Target, Sm protein F from Fungi incertae sedis (residues unprefixed): MAGGIVAINPKPFLESNKGKALLVKLKWGQEYKGLLQSFDSYMNILLANAEEYMDGNSCGMLGEVLIRCNNVLYIREIDENLMEE

Starting antibody Fv (heavy chain H:, light chain L:, each numbered sequentially): VH: DVQLQESGPSLVKPSQTLSLTCSVTGDPRRARAWSWIRKFPGNRLEYMGYVTYRGRTNYNPSLKSRISITRDTSKNQYYLDLNSVTTEDTATYYCANRSLDYWGQGTLVTVSA VL: DIVLTQSPATLSVTPGNSVSLSCRASQSIGGLLHWYQQKSHESPRLLIKFADRLESGIPSRFSGSGSGTDFTLSINSVETEDFGMYFCQQLLTNPRTFGGGTKLEIK

A model of the two together, with the target as the first chain:
Amino acid sequence: MAGGIVAINPKPFLESNKGKALLVKLKWGQEYKGLLQSFDSYMNILLANAEEYMDGNSCGMLGEVLIRCNNVLYIREIDENLMEE
Amino acid sequence: DVQLQESGPSLVKPSQTLSLTCSVTGDPRRARAWSWIRKFPGNRLEYMGYVTYRGRTNYNPSLKSRISITRDTSKNQYYLDLNSVTTEDTATYYCANRSLDYWGQGTLVTVSA
Amino acid sequence: DIVLTQSPATLSVTPGNSVSLSCRASQSIGGLLHWYQQKSHESPRLLIKFADRLESGIPSRFSGSGSGTDFTLSINSVETEDFGMYFCQQLLTNPRTFGGGTKLEIK
């Protein structure tokens, strides 16, 4: 069944990816690539070494970035070594 | 297998520019970022910075006025230039990937009159 | 910059005994800390990622623990091949600073 995904509990994903590089896509088009530093029970996300991207282009290093869960479109794991892909 | 090899002069005079090359082989994925790290006498490590495949850089602020990291993606080579060196820049210089799980063997550069 | 203080500077151990190496950060870094080993005439080797995740190919006698400011690398039953330098590195801020190292040597 293609594309049929039941609602996924994001907490196990975030727990398994603590410290790892993530891409966090916002509903408004921004992407943040950084290391998952922490998250809370509301799935707000703190990234370290975070870099902002718009349309695939870097907009600069931001350091630590707190992302409110209500702004998140999706999250996926990335390879820190391949961030410009 | 990813292989990294540093090359360049082993002796540089004070006030000159230290220039090193990192040659990368065995990496079929070209969109990587590469770092330079140095180890001083006395075993202190210093992260110097990185350059991405597309040429973006991130430098240690303590070196920002003197450092330049560049690349030639056609040769899969990455270059370190450190200007205005002093004897305090004497160190073993390593290139590595951004996550530091692959390192070159290192090259000792001595800065001496 | 975040300062990492490693202690002791030198640790002498008889092979077969267990040891613990300390790394203390000047501010909380969560779990964003790596451990490296460097033997004589070799390049650094990544041992532990993110405080406690053993890198592939590293013997299970190595383990890491800690969070926040205090971190420990443990070596259970030290082998002769384990002697050398050990460094911690923080990943929270750029530059990703290293600790001053601990030399593990034969007693």
């Amino acid at each position: 069944m293609a594309g049929g995904i039941v609602a996924i509990n994001p907490k196990p994903f975030l727990e398994s990816n603590k410290g790892k590089a993530l891409l966090v896509k916002l509903k408004w088009g921004q992407e943040y690539k950084g290391l998952l530093q922490s998250f809370d029970s509301y799935m707000n996300i703190l990234l370290a070494n975070a870099e902002e991207y718009m349309d695939g282009n870097s907009c600069g290093m931001l350091g630590e970035v707190l992302i409110r869960c209500n702004n998140v479109l999706y999250i996926r794991e990335i390879d820190e070594n391949l961030m410009e892909e | 297998d990813v292989q990294l090899q540093e090359s360049g002069p082993s002796l540089v005079k004070p006030s000159q520019t230290l220039s090193l090359t990192c040659s990368v082989t065995g990496d079929p994925r070209r969109a990587r970022a590469w770092s330079w790290i140095r180890k001083f006498p006395g075993n202190r490590l210093e992260y110097m910075g990185y350059v991405t495949y597309r040429g973006r850089t991130n430098y240690n602020p303590s070196l920002k006025s003197r450092i330049s990291i560049t690349r030639d993606t056609s040769k899969n080579q990455y270059y370190l230039d450190l200007n205005s060196v002093t004897t305090e820049d004497t160190a073993t210089y390593y290139c590595a990937n951004r996550s530091l799980d692959y390192w070159g063997q290192g090259t000792l550069v001595t800065v001496s009159a | 910059d975040i300062v990492l203080t490693q202690s002791p500077a030198t640790l002498s151990v008889t092979p077969g005994n267990s040891v613990s190496l300390s790394c203390r950060a000047s501010q909380s870094i969560g779990g964003l800390l790596h451990w490296y080993q460097q033997k004589s005439h070799e390049s650094p080797r990544l041992l532990i990622k993110f405080a406690d995740r053993l890198e592939s190919g590293i013997p299970s006698r190595f383990s890491g623990s800690g969070s926040g400011t205090d971190f420990t690398l443990s070596i259970n039953s030290v082998e002769t091949e384990d002697f050398g330098m050990y460094f911690c590195q923080q990943l929270l801020t750029n530059p990703r600073t290293f600790g001053g190292g601990t030399k593990l040597e034969i007693k």

All structures and outcomes here come from computation, and none from measurement.

## Mutant 1

What do H:N97S and L:R96L do to the starting design?

Prediction: The pair is predicted to be strongly deleterious. In the baseline, H:N97 rests against N81, while L:R96 in CDR-L3 hydrogen-bonds to N49 and forms a salt bridge with E80. The mutant cannot be placed reliably. Leucine can make neither polar bond, a plausible cause, although the shorter H:S97 may contribute.

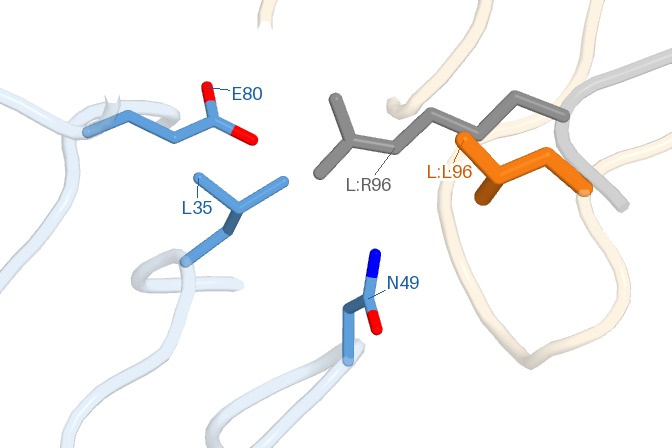
L:R96L, with the old side chain gray, the new one orange, and target L35, N49 and E80 blue. Here and below, any dashes link polar atoms that lie close in one sampled model; only those that persist from model to model count as bonds in the text.

## Mutant 2

How does H:A31V fare with L:T93Y?

Prediction: This is a much poorer predicted binder. Originally, H:A31 lies against E85 and L:T93 only grazes N49. Both replacements add bulk and might crowd the interface, but no dependable pose emerges to confirm this.

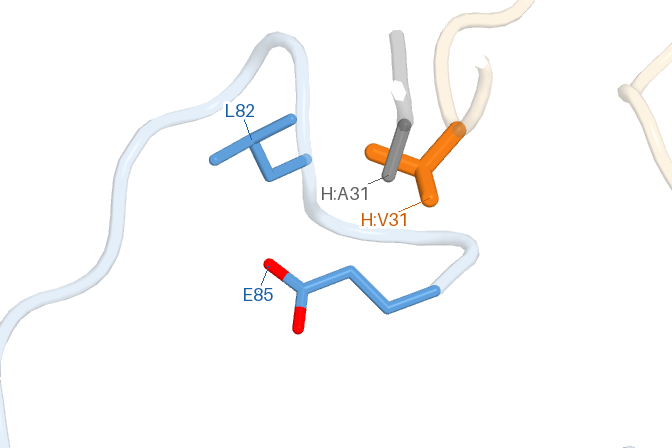
H:A31V near target L82 and E85.

## Mutant 3

What follows from H:Y50K and L:L91M?

Prediction: The changes are predicted to be neutral, so the baseline stays. H:Y50 in CDR-H2 scarcely reaches M61, whereas lysine bonds to the backbones of E84 and E85 and pairs with E85's charge. L:M91 keeps the backbone bond to N49. However, the pose shifts and other contacts disappear, including a bond from H:R54 to E84, so gains and losses may cancel.

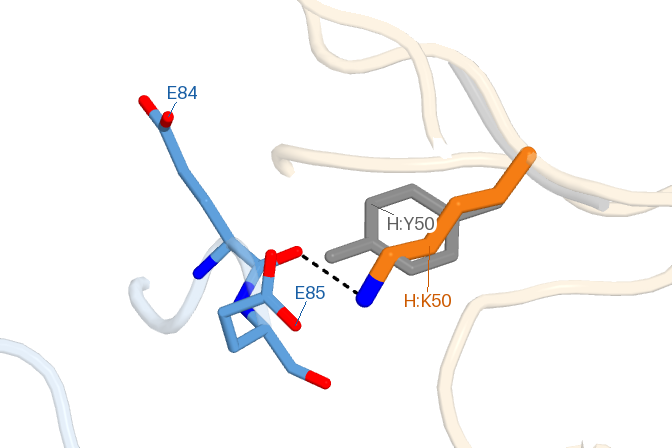
H:Y50K near target E84 and E85, with the old binder overlaid on the new pose.

## Mutant 4

What is the effect of H:S99G with L:L32V?

Prediction: Predicted binding is far poorer, with no reliable pose. In the baseline, H:S99 in CDR-H3 hydrogen-bonds to N81 through both backbone and side chain, and L:L32 in CDR-L1 nestles against L35 and Q37. Glycine removes the hydroxyl and valine shortens the hydrophobic reach; either could be responsible.

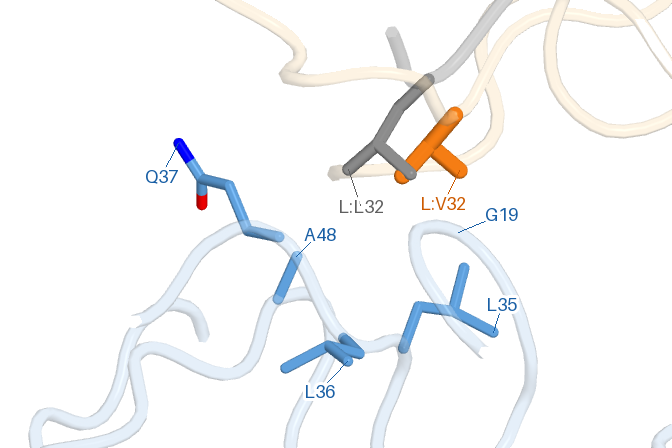
L:L32V near target G19, L35 and Q37.

## Mutant 5

What about larger residues there, H:S99M and L:L32W?

Prediction: These are predicted to be highly deleterious, and the binder's placement is uncertain. Methionine cannot reproduce serine's hydroxyl bond to N81, and tryptophan may be too bulky for leucine's place beside L35 and Q37.

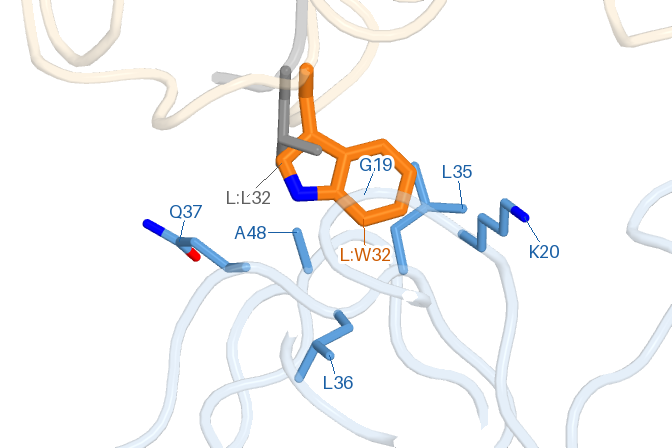
L:L32W near target L35 and Q37, with the mutant overlaid on the earlier pose.

## Mutant 6

How do H:N58Y and H:R98S compare with the baseline?

Prediction: They make a much poorer predicted binder, lacking a trustworthy pose. H:N58 only brushes M61, but H:R98 in CDR-H3 lies along E80 and forms a salt bridge with it. Losing that long, positive side chain seems the likelier cause, though the changes are not separated.

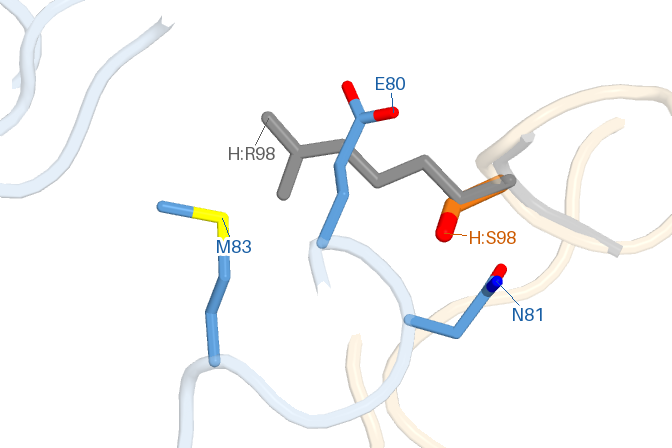
H:R98S near target E80, N81 and M83, with the mutant overlaid on the earlier pose.

## Mutant 7

What happens with H:R29L and H:T52R?

Prediction: The combination is predicted to be deleterious. In the baseline, H:R29 hardly meets L82, while H:T52 sits against E84 and hydrogen-bonds to it. Arginine complements E84's charge but may not fit where threonine does; the mutant's pose is too uncertain to tell.

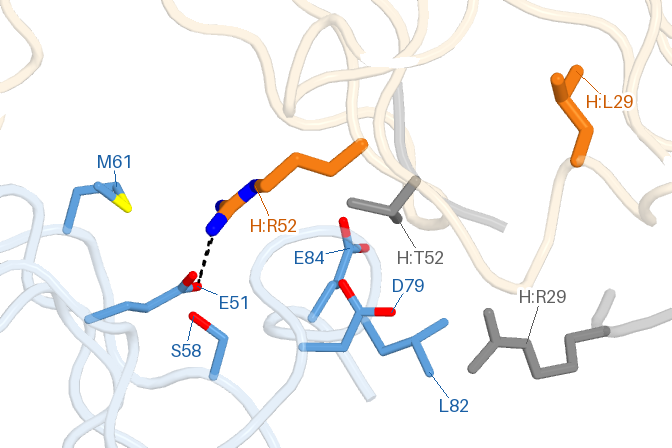
H:T52R and H:R29L near target D79, L82 and E84.

## Mutant 8

What do H:A33I and L:L92N bring?

Prediction: This is a far better predicted binder and becomes the baseline. H:I33 in CDR-H1 keeps alanine's backbone bond to N81 and adds packing there. In CDR-L3, L:N92 hydrogen-bonds to Q37 and E64, which leucine merely leans on, and still bonds to N49. An amide probably suits this polar patch better, although both changes may contribute. Elsewhere, H:R98 gains a bond to N49 and L:L91 settles against L35.

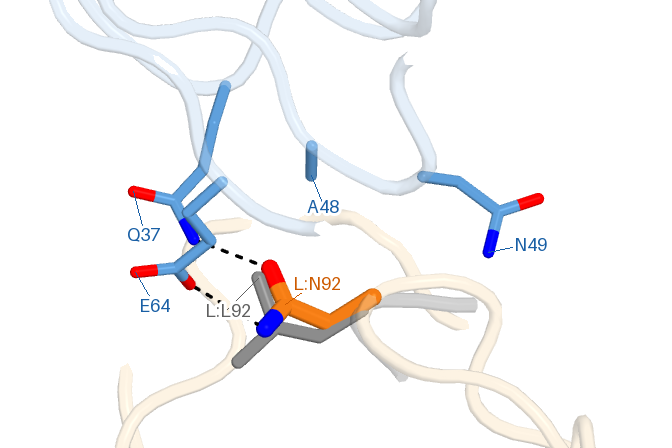
L:L92N near target Q37, N49 and E64.

## Mutant 9

How does the new baseline respond to H:A31L and L:N94F?

Prediction: The effect is predicted to be strongly deleterious. H:L31 turns a glancing contact with N81 into packing, but L:F94 gives up asparagine's hydrogen bond to N49 and finds no stable partner. The salt bridge between H:R56 and E84 also disappears. These polar losses probably outweigh the added packing.

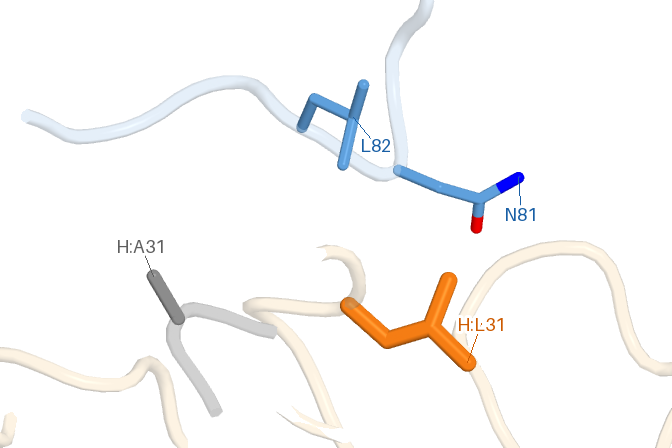
H:A31L near target N81 and L82, with the old binder overlaid on the new pose.

## Mutant 10

Where do H:R29H and L:R53K leave the design?

Prediction: Predicted binding is about the same, and neither change is kept. H:H29 loses arginine's packing against L82. In CDR-L2, L:K53 loses the bond to K18's backbone but also no longer sits close to positive K20. These contacts may be dispensable, or reduced repulsion may offset their loss.

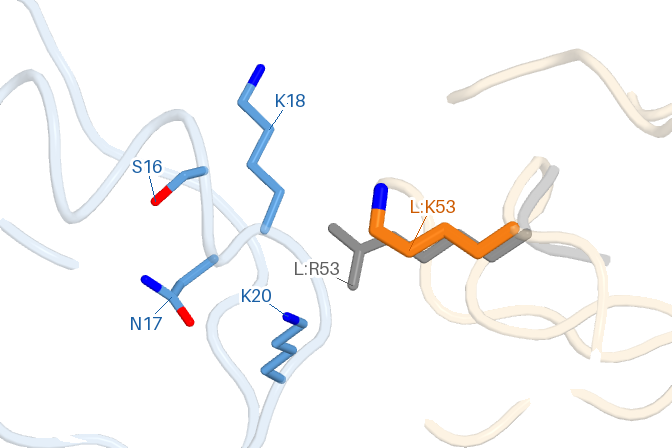
L:R53K near target K18 and K20.

## Mutant 11

What results from H:S99T with L:N92K?

Prediction: The pair is predicted to be beneficial, and both changes join the baseline. H:T99 preserves serine's hydrogen bonds to N81 and adds packing, plausibly through its extra methyl group. L:K92 trades hydrogen bonds to Q37 and E64 for packing and a salt bridge with E64, retaining the backbone bond to N49. Either change could supply the gain.

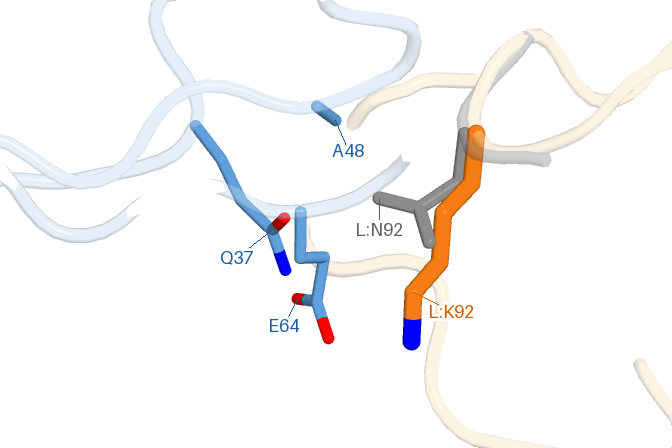
L:N92K near target Q37, A48 and E64.

## Mutant 12

How do H:R56Y and H:T99I fare?

Prediction: The mutant is a far poorer predicted binder, with no convincing pose. H:R56 in CDR-H2 forms salt bridges with E51 and E84, which uncharged tyrosine cannot replace. Isoleucine is branched like threonine but lacks the hydroxyl that bonds to N81. Both losses could matter.

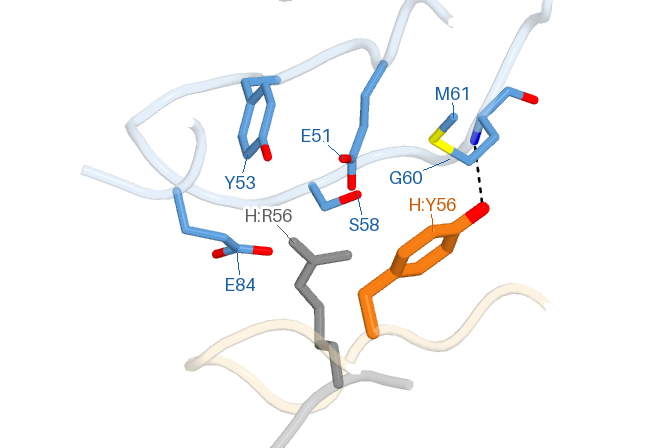
H:R56Y near target E51, Y53, S58 and E84.

## Mutant 13

What is the outcome of H:R32A and H:R56G?

Prediction: Together they are predicted to be highly deleterious. H:R32 bonds to N81's backbone, rests on L82 and pairs with E85, whereas alanine only skims N81 and M83. H:G56 makes no lasting contact, forfeiting the bridges to E51 and E84. This acidic surface appears to favor long, positive side chains.

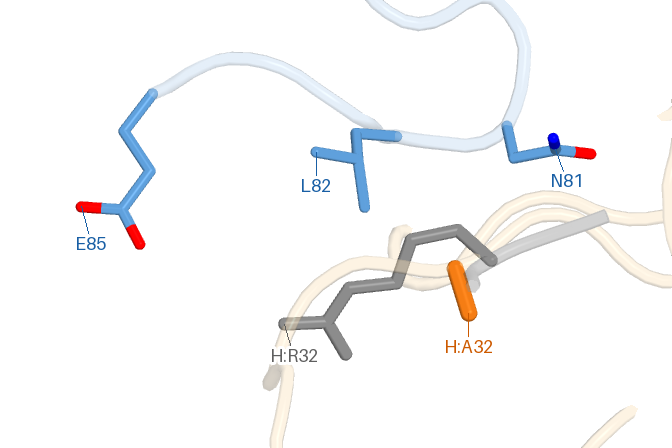
H:R32A near target N81, L82 and E85.

## Mutant 14

What do H:A31V and H:I33F do in CDR-H1?

Prediction: They are predicted to be neutral and are not carried forward. H:V31, like alanine, only brushes N81 and L82. H:I33 has just faint contacts in this baseline, while phenylalanine presses against N81, M83 and E84, and H:R98 gains a salt bridge with E80. The contacts do not explain the lack of benefit.

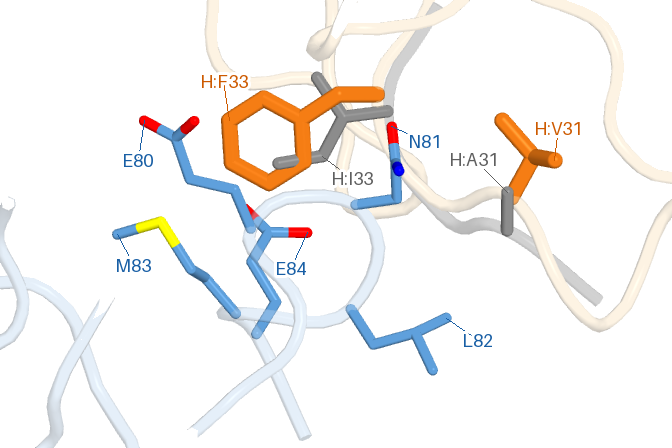
H:I33F and H:A31V near target N81, L82, M83 and E84.

## Mutant 15

How does H:R54K combine with L:T93N?

Prediction: The result is an equivalent predicted binder, so the baseline stands. H:R54 bonds to G56 and E84, whereas lysine only grazes G56 and N57. L:N93, like threonine, scarcely reaches N49. The contacts of H:R54 may therefore contribute little.

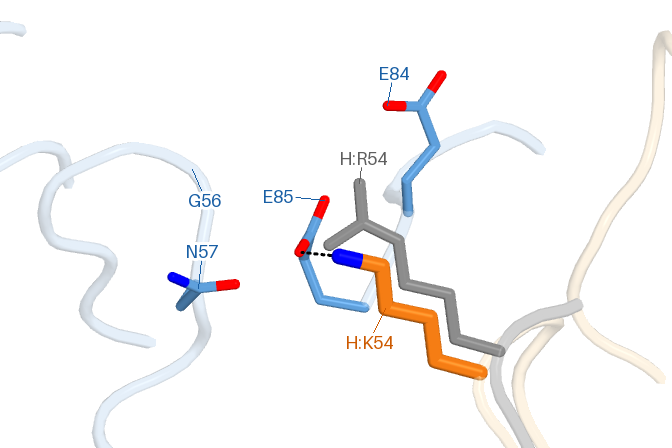
H:R54K near target G56, N57 and E84.

## What the predictions favor

The best design is mutant 11, which differs from the start by H:A33I, H:S99T and L:L92K. It is a far better predicted binder than the starting design, with a moderately confident modelled interface.

Final design: VH: DVQLQESGPSLVKPSQTLSLTCSVTGDPRRARIWSWIRKFPGNRLEYMGYVTYRGRTNYNPSLKSRISITRDTSKNQYYLDLNSVTTEDTATYYCANRTLDYWGQGTLVTVSA VL: DIVLTQSPATLSVTPGNSVSLSCRASQSIGGLLHWYQQKSHESPRLLIKFADRLESGIPSRFSGSGSGTDFTLSINSVETEDFGMYFCQQLKTNPRTFGGGTKLEIK

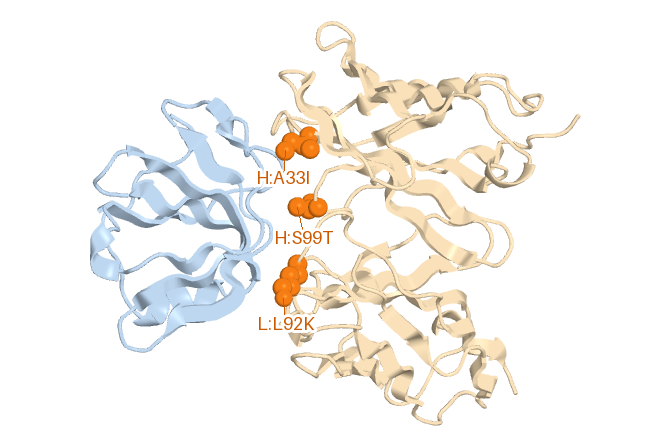
The final complex, with the target pale blue, the binder pale orange, and side chains that differ from the start as orange spheres.

The predictions favor positive side chains facing the target's glutamates: H:R32 at E85, H:R56 at E51 and E84, H:R98 and L:R96 at E80, and L:K92 at E64. They also favor compact hydrogen-bonding residues, with H:T99 at N81, H:T52 at E84 and L:N94 at N49. A medium-sized hydrophobic residue, L:L32, appears to suit the patch around L35, while H:33 accommodates isoleucine or phenylalanine.

Because the changes come in pairs, these individual preferences remain inferences. Overall, the predictions argue against stripping away those arginines, replacing the small polar partners of N81 and N49 with nonpolar residues, or assuming that extra contacts alone improve a design.